# Editing a nanobody against RuvC

Our target is the crossover junction endodeoxyribonuclease RuvC from Caldanaerobacter subterraneus subsp. tengcongensis.

Target sequence: MRVLGIDPGIATLGYGVVEYKNNKFSPIVYGAITTDAGVDKAFRLYTLYKGLEDIIKLYRPEIVAIEELFYNKNSKTVITIGEVRGISILAAVNSGVKVYEYTPLQVKQAVVGYGRAEKQQVQQMVKVLLNLDEIPKPDDVADALAVAICHCHSNNMLERLGYGR

Starting nanobody, numbered sequentially like the target: QWQLVESGGGLVQAGGSLRLSCTASGFTFSSYLMGWYRQTAGNEREWVAFIRSSGKTYYADSVKGRFTISRDNAKNTVYLQMNSLKPEDTAVYYCAAVNLGPGGGWHWGQGTPVTVSS

This is the structural model for those sequences.
């Protein structure tokens, strides 16, 4: 099972492709797509879309996993995150790849073993679970890998019912 | 069916040492990622150390250089050697086994309390 995890952000979009096989996680590729705040938003979104499309074509994930939009306060930030999520979902759909969404609590539970973990603990466990020498940087990359791991732990009941939850 | 039983907790003076043990049954111990967590009063659990089936080890920054995790696959046992103990190491310590992939999850022991007095 090969999963592309995405941590959406306009300045920095984190991505990670994780393969699960034989009780083992293997990182295939991970990194960030960055855009400059001085560039018009439409072109920043285009850059992110094309970058994701290229990753999907090259690494051929079976699934795209993305964190659910979490309401935390700033409406401007939420709108921009929503725009990046939208083009990320579109890149997956246009490439024929199924999209699943996970809450922050689901990601933490799947990666650390409990739902109220600090973000640094999640990132440290990404290193452990993927057998890495260092925590991936920037933080958005580790967060994207965490979402991919979360999907690899997903309940067979949800898959059987056909929901992308 | 999966059972993890911790032992070796107790009261120790700051600067002292303690060795925790966790004996596993009901699964193929040698195949699994094993670790230790701890929980202080009023806080969530935090991971402390992990050891892979290969023997590769990982430590939280707060314990690195003071704690050593090891495993004995013939005895189905994982150990945590805790040296140079500090009062902030006072917690209930939990053994964990991690089953990776679909239908996977976290299996926990009952916990063993450790108190480090100043």
């Amino acid at each position: 099972m090969r999963v592309l995890g995405i941590d959406p952000g306009i300045a920095t979009l984190g991505y990670g492709v994780v393969e699960y096989k034989n009780n083992k996680f293997s990182p295939i590729v991970y990194g960030a797509i960055t855009t400059d705040a001085g560039v018009d938003k439409a072109f920043r979104l285009y850059t992110l879309y094309k970058g994701l499309e290229d990753i999907i074509k090259l690494y051929r994930p079976e699934i795209v996993a993305i964190e659910e939009l979490f309401y935390n306060k700033n409406s401007k930030t939420v709108i921009t995150i929503g725009e990046v999520r939208g083009i990320s979902i579109l890149a997956a759909v246009n490439s024929g790849v199924k999209v699943y969404e996970y809450t922050p609590l689901q990601v933490k539970q799947a990666v650390v073993g409990y739902g109220r973990a600090e973000k640094q603990q999640v990132q440290q466990m990404v290193k452990v679970l993927l057998n890495l020498d260092e925590i991936p940087k920037p933080d958005d990359v580790a967060d994207a890998l965490a979402v991919a791991i979360c999907h690899c732990h997903s309940n067979n009941m949800l898959e059987r019912l056909g929901y992308g939850r | 069916q999966w059972q993890l039983v911790e032992s070796g907790g107790g009261l120790v003076q700051a600067g002292g040492s303690l060795r925790l043990s966790c004996t596993a049954s009901g699964f193929t111990f040698s195949s699994y990622l094993m670790g230790w967590y701890r929980q202080t009063a009023g806080n969530e659990r935090e991971w402390v150390a992990f050891i892979r089936s290969s023997g590769k080890t990982y430590y939280a920054d707060s314990v690195k250089g003071r704690f050593t995790i090891s495993r004995d696959n013939a005895k189905n046992t994982v150990y945590l050697q805790m040296n140079s103990l500090k009062p902030e190491d006072t917690a209930v310590y939990y053994c964990a086994a991690v089953n990776l992939g679909p239908g996977g999850g976290w299996h926990w022991g009952q916990g063993t309390p450790v108190t480090v007095s100043s």

Every structure and binding outcome here is a computed prediction, and nothing has been measured.

## 1. Y58H+N99K

We begin with Y58H+N99K, in the binder's CDR2 and CDR3 loops, and predicted affinity rises. His58 rests on target Val128 as the tyrosine does, but gives up a hydrogen bond to target Asn131. Position 99 only grazes the target either way. Binder Trp47 gains contacts with target Gln121 and Val128, which may outweigh losses such as binder Lys56's salt bridge. We cannot credit either edit alone, and both enter the template, our running best design.

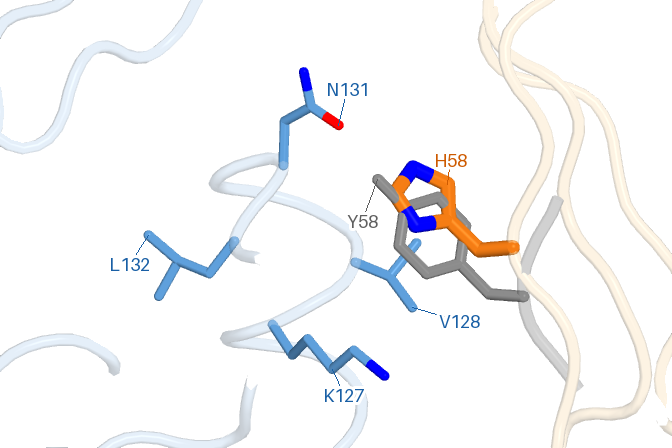
Y58H near target Lys127, Val128 and Asn131, with the old side chain gray, the new one orange and target residues blue. These views use one predicted model apiece and draw its polar contacts as dashes; a bond that most other predictions lack is treated as absent in the text.

## 2. H58T+G101Y

With H58T+G101Y, we expect a weaker binder than the template. Thr58 still meets target Val128, and Tyr101 lies against target Tyr20 and Asn23, where glycine makes little contact. However, binder Trp47 and Leu100 lose hydrogen bonds, so the added packing may come at the expense of the fit elsewhere. We keep neither edit.

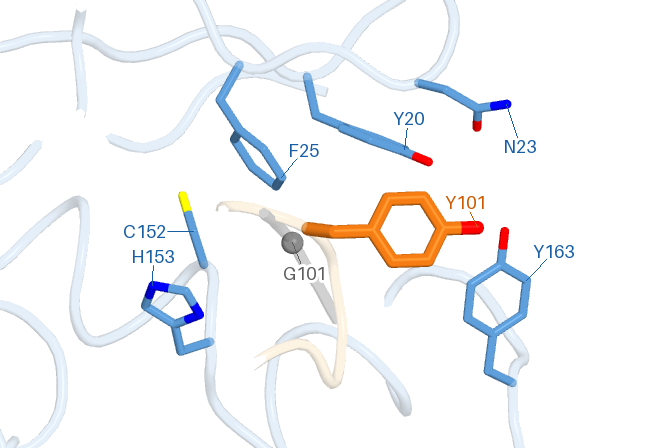
G101Y near target Tyr20, Asn23, Phe25 and His153.

## 3. H58N+W106Y

Next comes H58N+W106Y, which is inferior by the score. Asn58 stays on target Val128. In CDR3, Trp106 covers target Val111 through Gly113, reaches Met125 and hydrogen bonds to the Ala110 backbone. Tyrosine bonds to the Val111 backbone instead and no longer reaches Met125. Perhaps the larger ring system spans this patch better. The template stands.

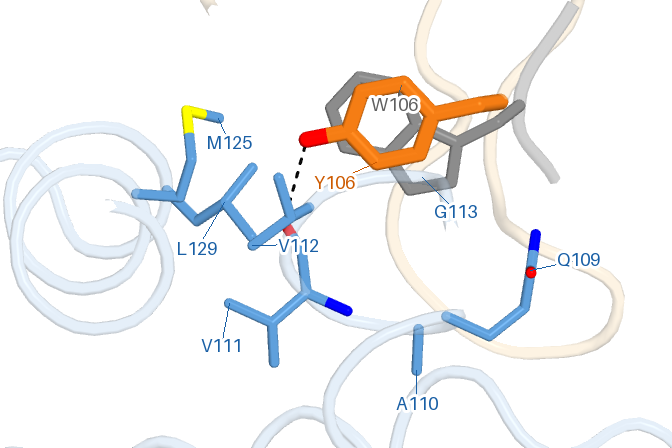
W106Y beside target Ala110, Val111, Val112 and Met125.

## 4. P102F+W106F

Predicted affinity falls sharply with P102F+W106F, and both CDR3 edits are dropped. Phe102 trades proline's packing on target Met1 and Tyr20 for a backbone hydrogen bond with Cys152. Phe106 keeps tryptophan's packing partners but has no ring NH to offer target Ala110. Binder framework residues Tyr37, Trp47 and Trp108 also lose contacts, so the cost may be spread across the interface.

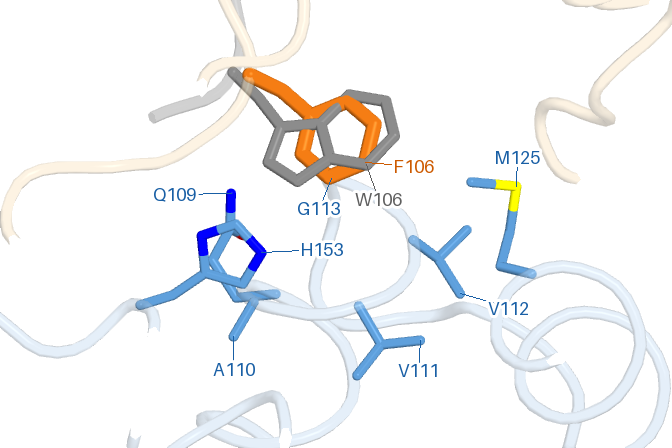
W106F beside target Ala110, Val112, Gly113 and Met125.

## 5. P102I+G104V

The variant P102I+G104V is expected to be a weaker binder. Ile102 keeps target Tyr20 and exchanges Met1 for the helical residues Met157, Leu158 and Leu161, while Val104 merely brushes target His153. That hydrophobic pairing looks reasonable, but binder Leu100 loses its backbone hydrogen bond to target Tyr20. Replacing both a proline and a glycine may disturb the loop's shape. We stay with the template.

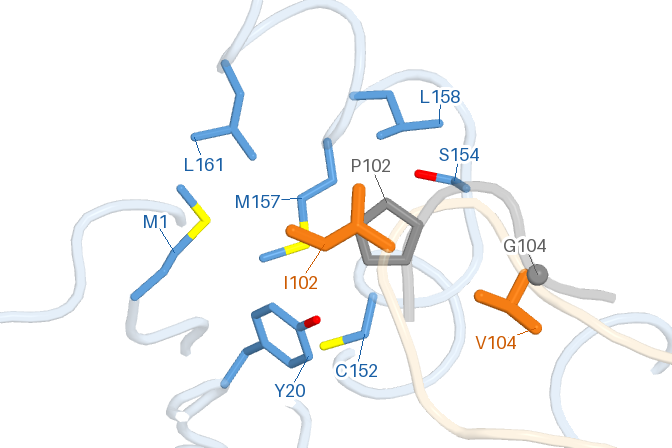
P102I+G104V with target Met1, Tyr20, Met157, Leu158 and Leu161.

## 6. R52K+G103D

Now take R52K+G103D, which is far inferior by the score and is set aside. In CDR2, Lys52 preserves arginine's hydrogen bond to the target Val128 backbone, but leans on Val128 instead of Asn131. Asp103 finds no lasting partner, and binder Trp47 and Trp108 lose hydrogen bonds. The missing Asn131 contact, an unpaired negative charge in CDR3, or both could be responsible.

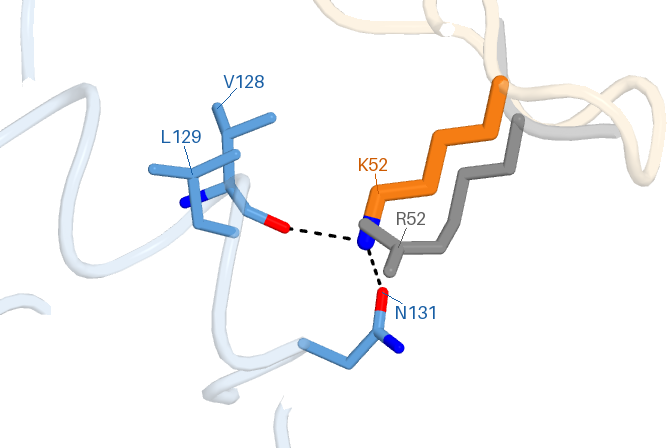
R52K near target Val128, Leu129 and Asn131.

## 7. G103H

G103H alone leaves predicted affinity about level. Glycine skims target Asn155, histidine makes no consistent contact, and binder Pro102 slips off target Met1. Position 103 apparently has room for a side chain, though this one brings no benefit. The template keeps glycine.

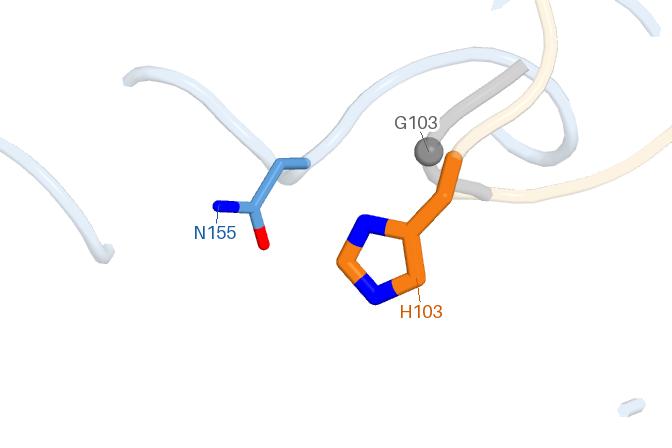
G103H with target Asn155.

## 8. F50I

With F50I, predicted affinity falls. Phe50 in CDR2 lies across Met125 and Val128 on a target helix, whereas isoleucine reaches only Val128. Binder Tyr37, Arg45 and Trp47 lose contacts too. Since this edit comes alone, we can assign it the loss, and the likely reason is that a broad ring covers this hydrophobic surface better. Phe50 stays.

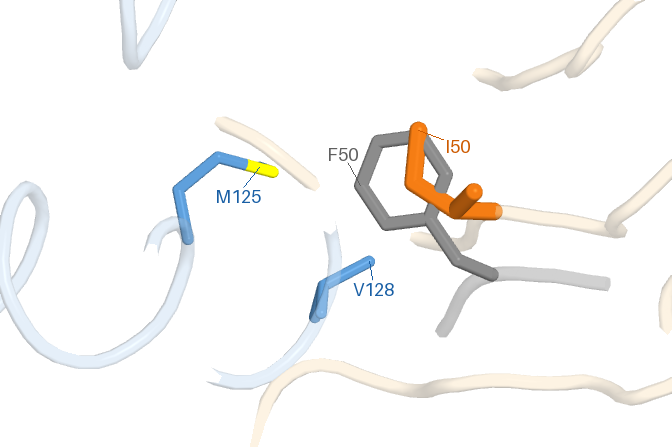
F50I beside target Met125 and Val128.

## 9. K99N+W106F

K99N+W106F is inferior by the score, so the template holds. Restored Asn99, like lysine, hardly touches target Asn23 and His153. Phe106 again keeps its packing but loses the bond to target Ala110, and binder Tyr37 and Trp47 shed contacts. Every replacement of Trp106 has lost that bond and fared worse, which suggests it matters, although each comes with a second edit.

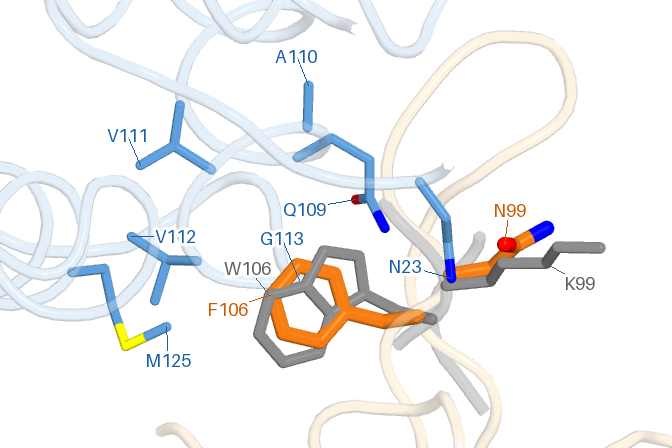
K99N+W106F with target Asn23, Ala110, Val112 and Met125.

## 10. H58Y+L100N

For H58Y+L100N, the expectation is a weaker binder. Tyr58 recovers its hydrogen bond to target Asn131. In CDR3, Asn100 stays against target Phe25 but lacks leucine's backbone bond to Tyr20. Regaining a hydrogen bond is evidently not enough, and the contacts do not tell us which edit costs more. Neither carries forward.

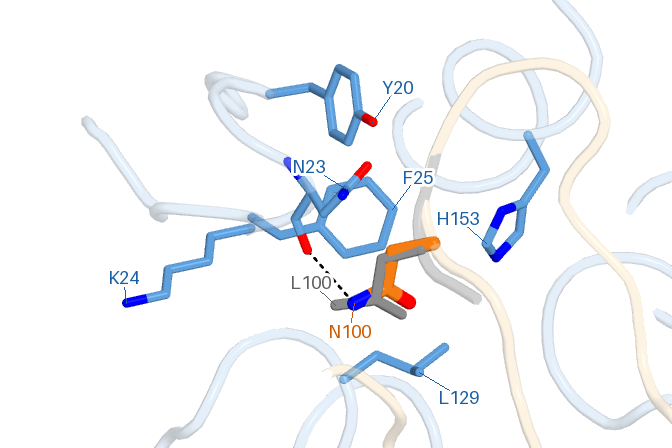
L100N near target Tyr20, Asn23 and Phe25.

## 11. G104N

G104N is about even with the template by the score. Like glycine, Asn104 only skirts target His153. Its neighbours rearrange: binder Leu100 picks up target Leu129 and His153 while losing its bond to Tyr20, and binder Pro102 swaps target Met1 for Met157. These changes may cancel out, and we retain Gly104.

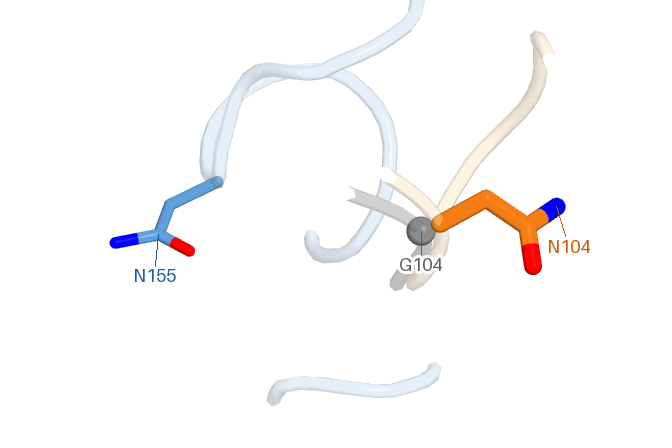
G104N with target Asn155.

## 12. L100E

Predicted affinity hardly moves with L100E. Glutamate still sits against target Phe25, perhaps through its methylene groups, while the backbone bond to target Tyr20 disappears. That bond therefore seems dispensable here, and we should be wary of blaming its loss for the earlier declines. Leu100 remains in the template.

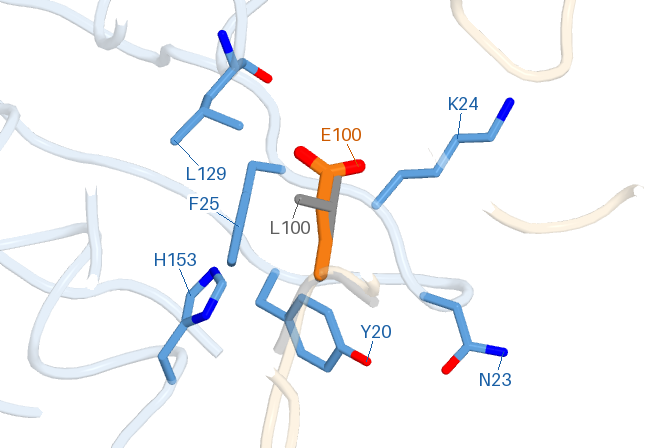
L100E near target Tyr20, Lys24 and Phe25.

## 13. S54D

S54D is expected to be a stronger binder, and it becomes the template. Notice that neither serine nor aspartate holds a steady contact with the target. The changes are elsewhere in CDR2: Arg52 adds a hydrogen bond to the target Leu129 backbone, and His58 packs against and bonds to target Lys127, although Lys56 loses its bond to target Asn131. The effect looks indirect, possibly through the way the loop settles.

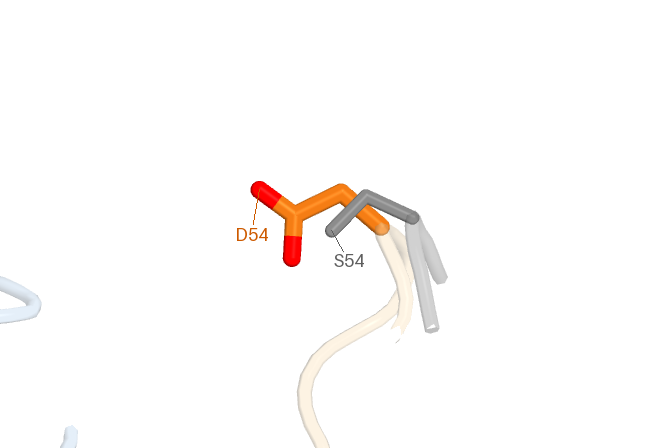
S54D, with no target residue close enough to be drawn.

## 14. G101D

On this template, G101D makes predicted affinity fall. Aspartate, like glycine, makes only glancing contact with target Tyr20, Phe25, Cys152 and His153. Some packing appears elsewhere, while binder His58 loses its packing on target Asn131. The contacts give no clear explanation, though the loop may need glycine's flexibility. We keep Gly101.

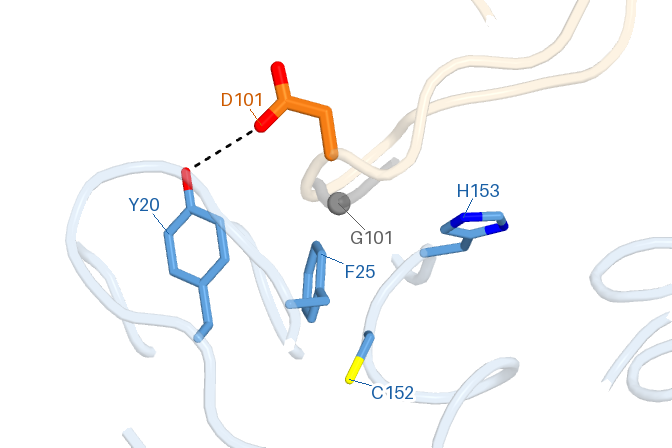
G101D near target Tyr20, Phe25, Cys152 and His153.

## 15. S31V+R52H

S31V+R52H is superior by the score, and both edits join the template. Val31 in CDR1 just grazes target Asn23, as serine does. His52 retains the bond to the target Val128 backbone and the packing on Asn131, but gives up the bond to Leu129. Meanwhile, binder Leu33, Trp47 and Lys56 gain contacts with target Leu129, Gln121 and Asn131, respectively. A compact histidine may let its neighbours sit closer, but we cannot separate its effect from valine's.

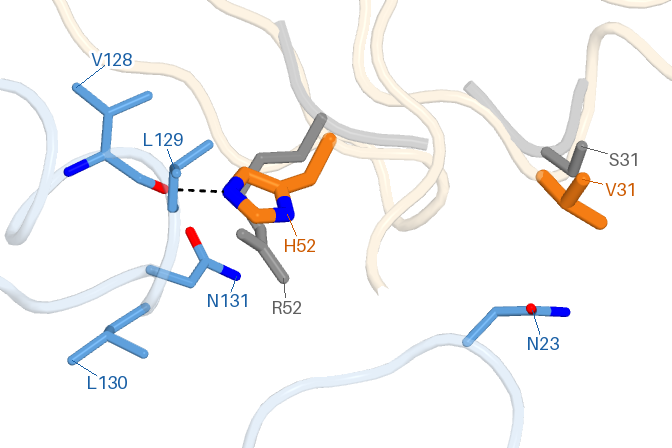
S31V+R52H with target Asn23, Val128, Leu129 and Asn131.

## 16. H58A+G103E

H58A+G103E is expected to be a much weaker binder, and we discard it. In the template, His58 hydrogen bonds to target Lys127 and Asn131 and packs against both, as well as Val128. Alanine scarcely reaches Val128, and binder Trp47 and Lys56 lose contacts too. Glu103 has no stable partner, whereas glycine brushes target Leu158. Removing the histidine ring is a plausible cause, but both variants with an acid at 103 fall steeply, so that charge may contribute.

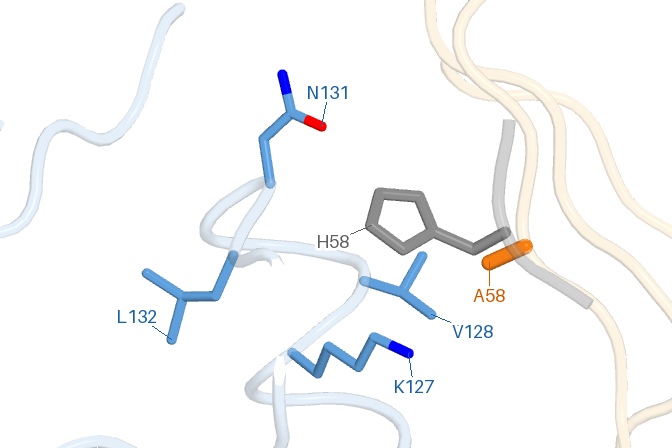
H58A near target Lys127, Val128 and Asn131.

## What this target wants

The best design overall carries S31V+R52H+S54D+Y58H+N99K. It is far superior to the start by the score, and its interface is predicted with confidence.

Final sequence: QWQLVESGGGLVQAGGSLRLSCTASGFTFSVYLMGWYRQTAGNEREWVAFIHSDGKTHYADSVKGRFTISRDNAKNTVYLQMNSLKPEDTAVYYCAAVKLGPGGGWHWGQGTPVTVSS

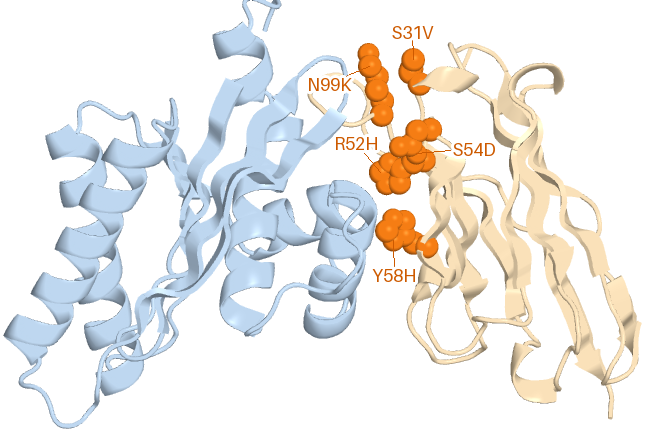
The whole final complex, with the target pale blue, the binder pale orange and side chains that differ from the start as orange spheres.

The predictions favor aromatic cover for target Met125 and Val128, supplied by binder Trp47 and Phe50. Alongside it, framework residues Tyr37 and Arg45 hydrogen bond to the target, and Glu44 pairs with target Arg116. In CDR2, they favor side chains that both pack and hydrogen bond around target Lys127, Val128 and Asn131, as His52 and His58 do. Binder Lys56 pairs with target Asp133, and Asp54, the only gain isolated by a single edit, seems to help indirectly.

In CDR3, the predictions favor tryptophan at 106, which combines broad packing with a bond to the target Ala110 backbone. They also favor keeping Pro102, which ends up against target Tyr20, Met157, Leu158 and Leu161. Glutamate at 100, histidine at 103 and asparagine at 104 are tolerated without gain.

They argue most directly against isoleucine at binder position 50 and aspartate at 101. With less certainty, because those edits come in pairs, they also disfavor replacing Trp106, Pro102 or His58, putting lysine at 52, and placing an acid at 103.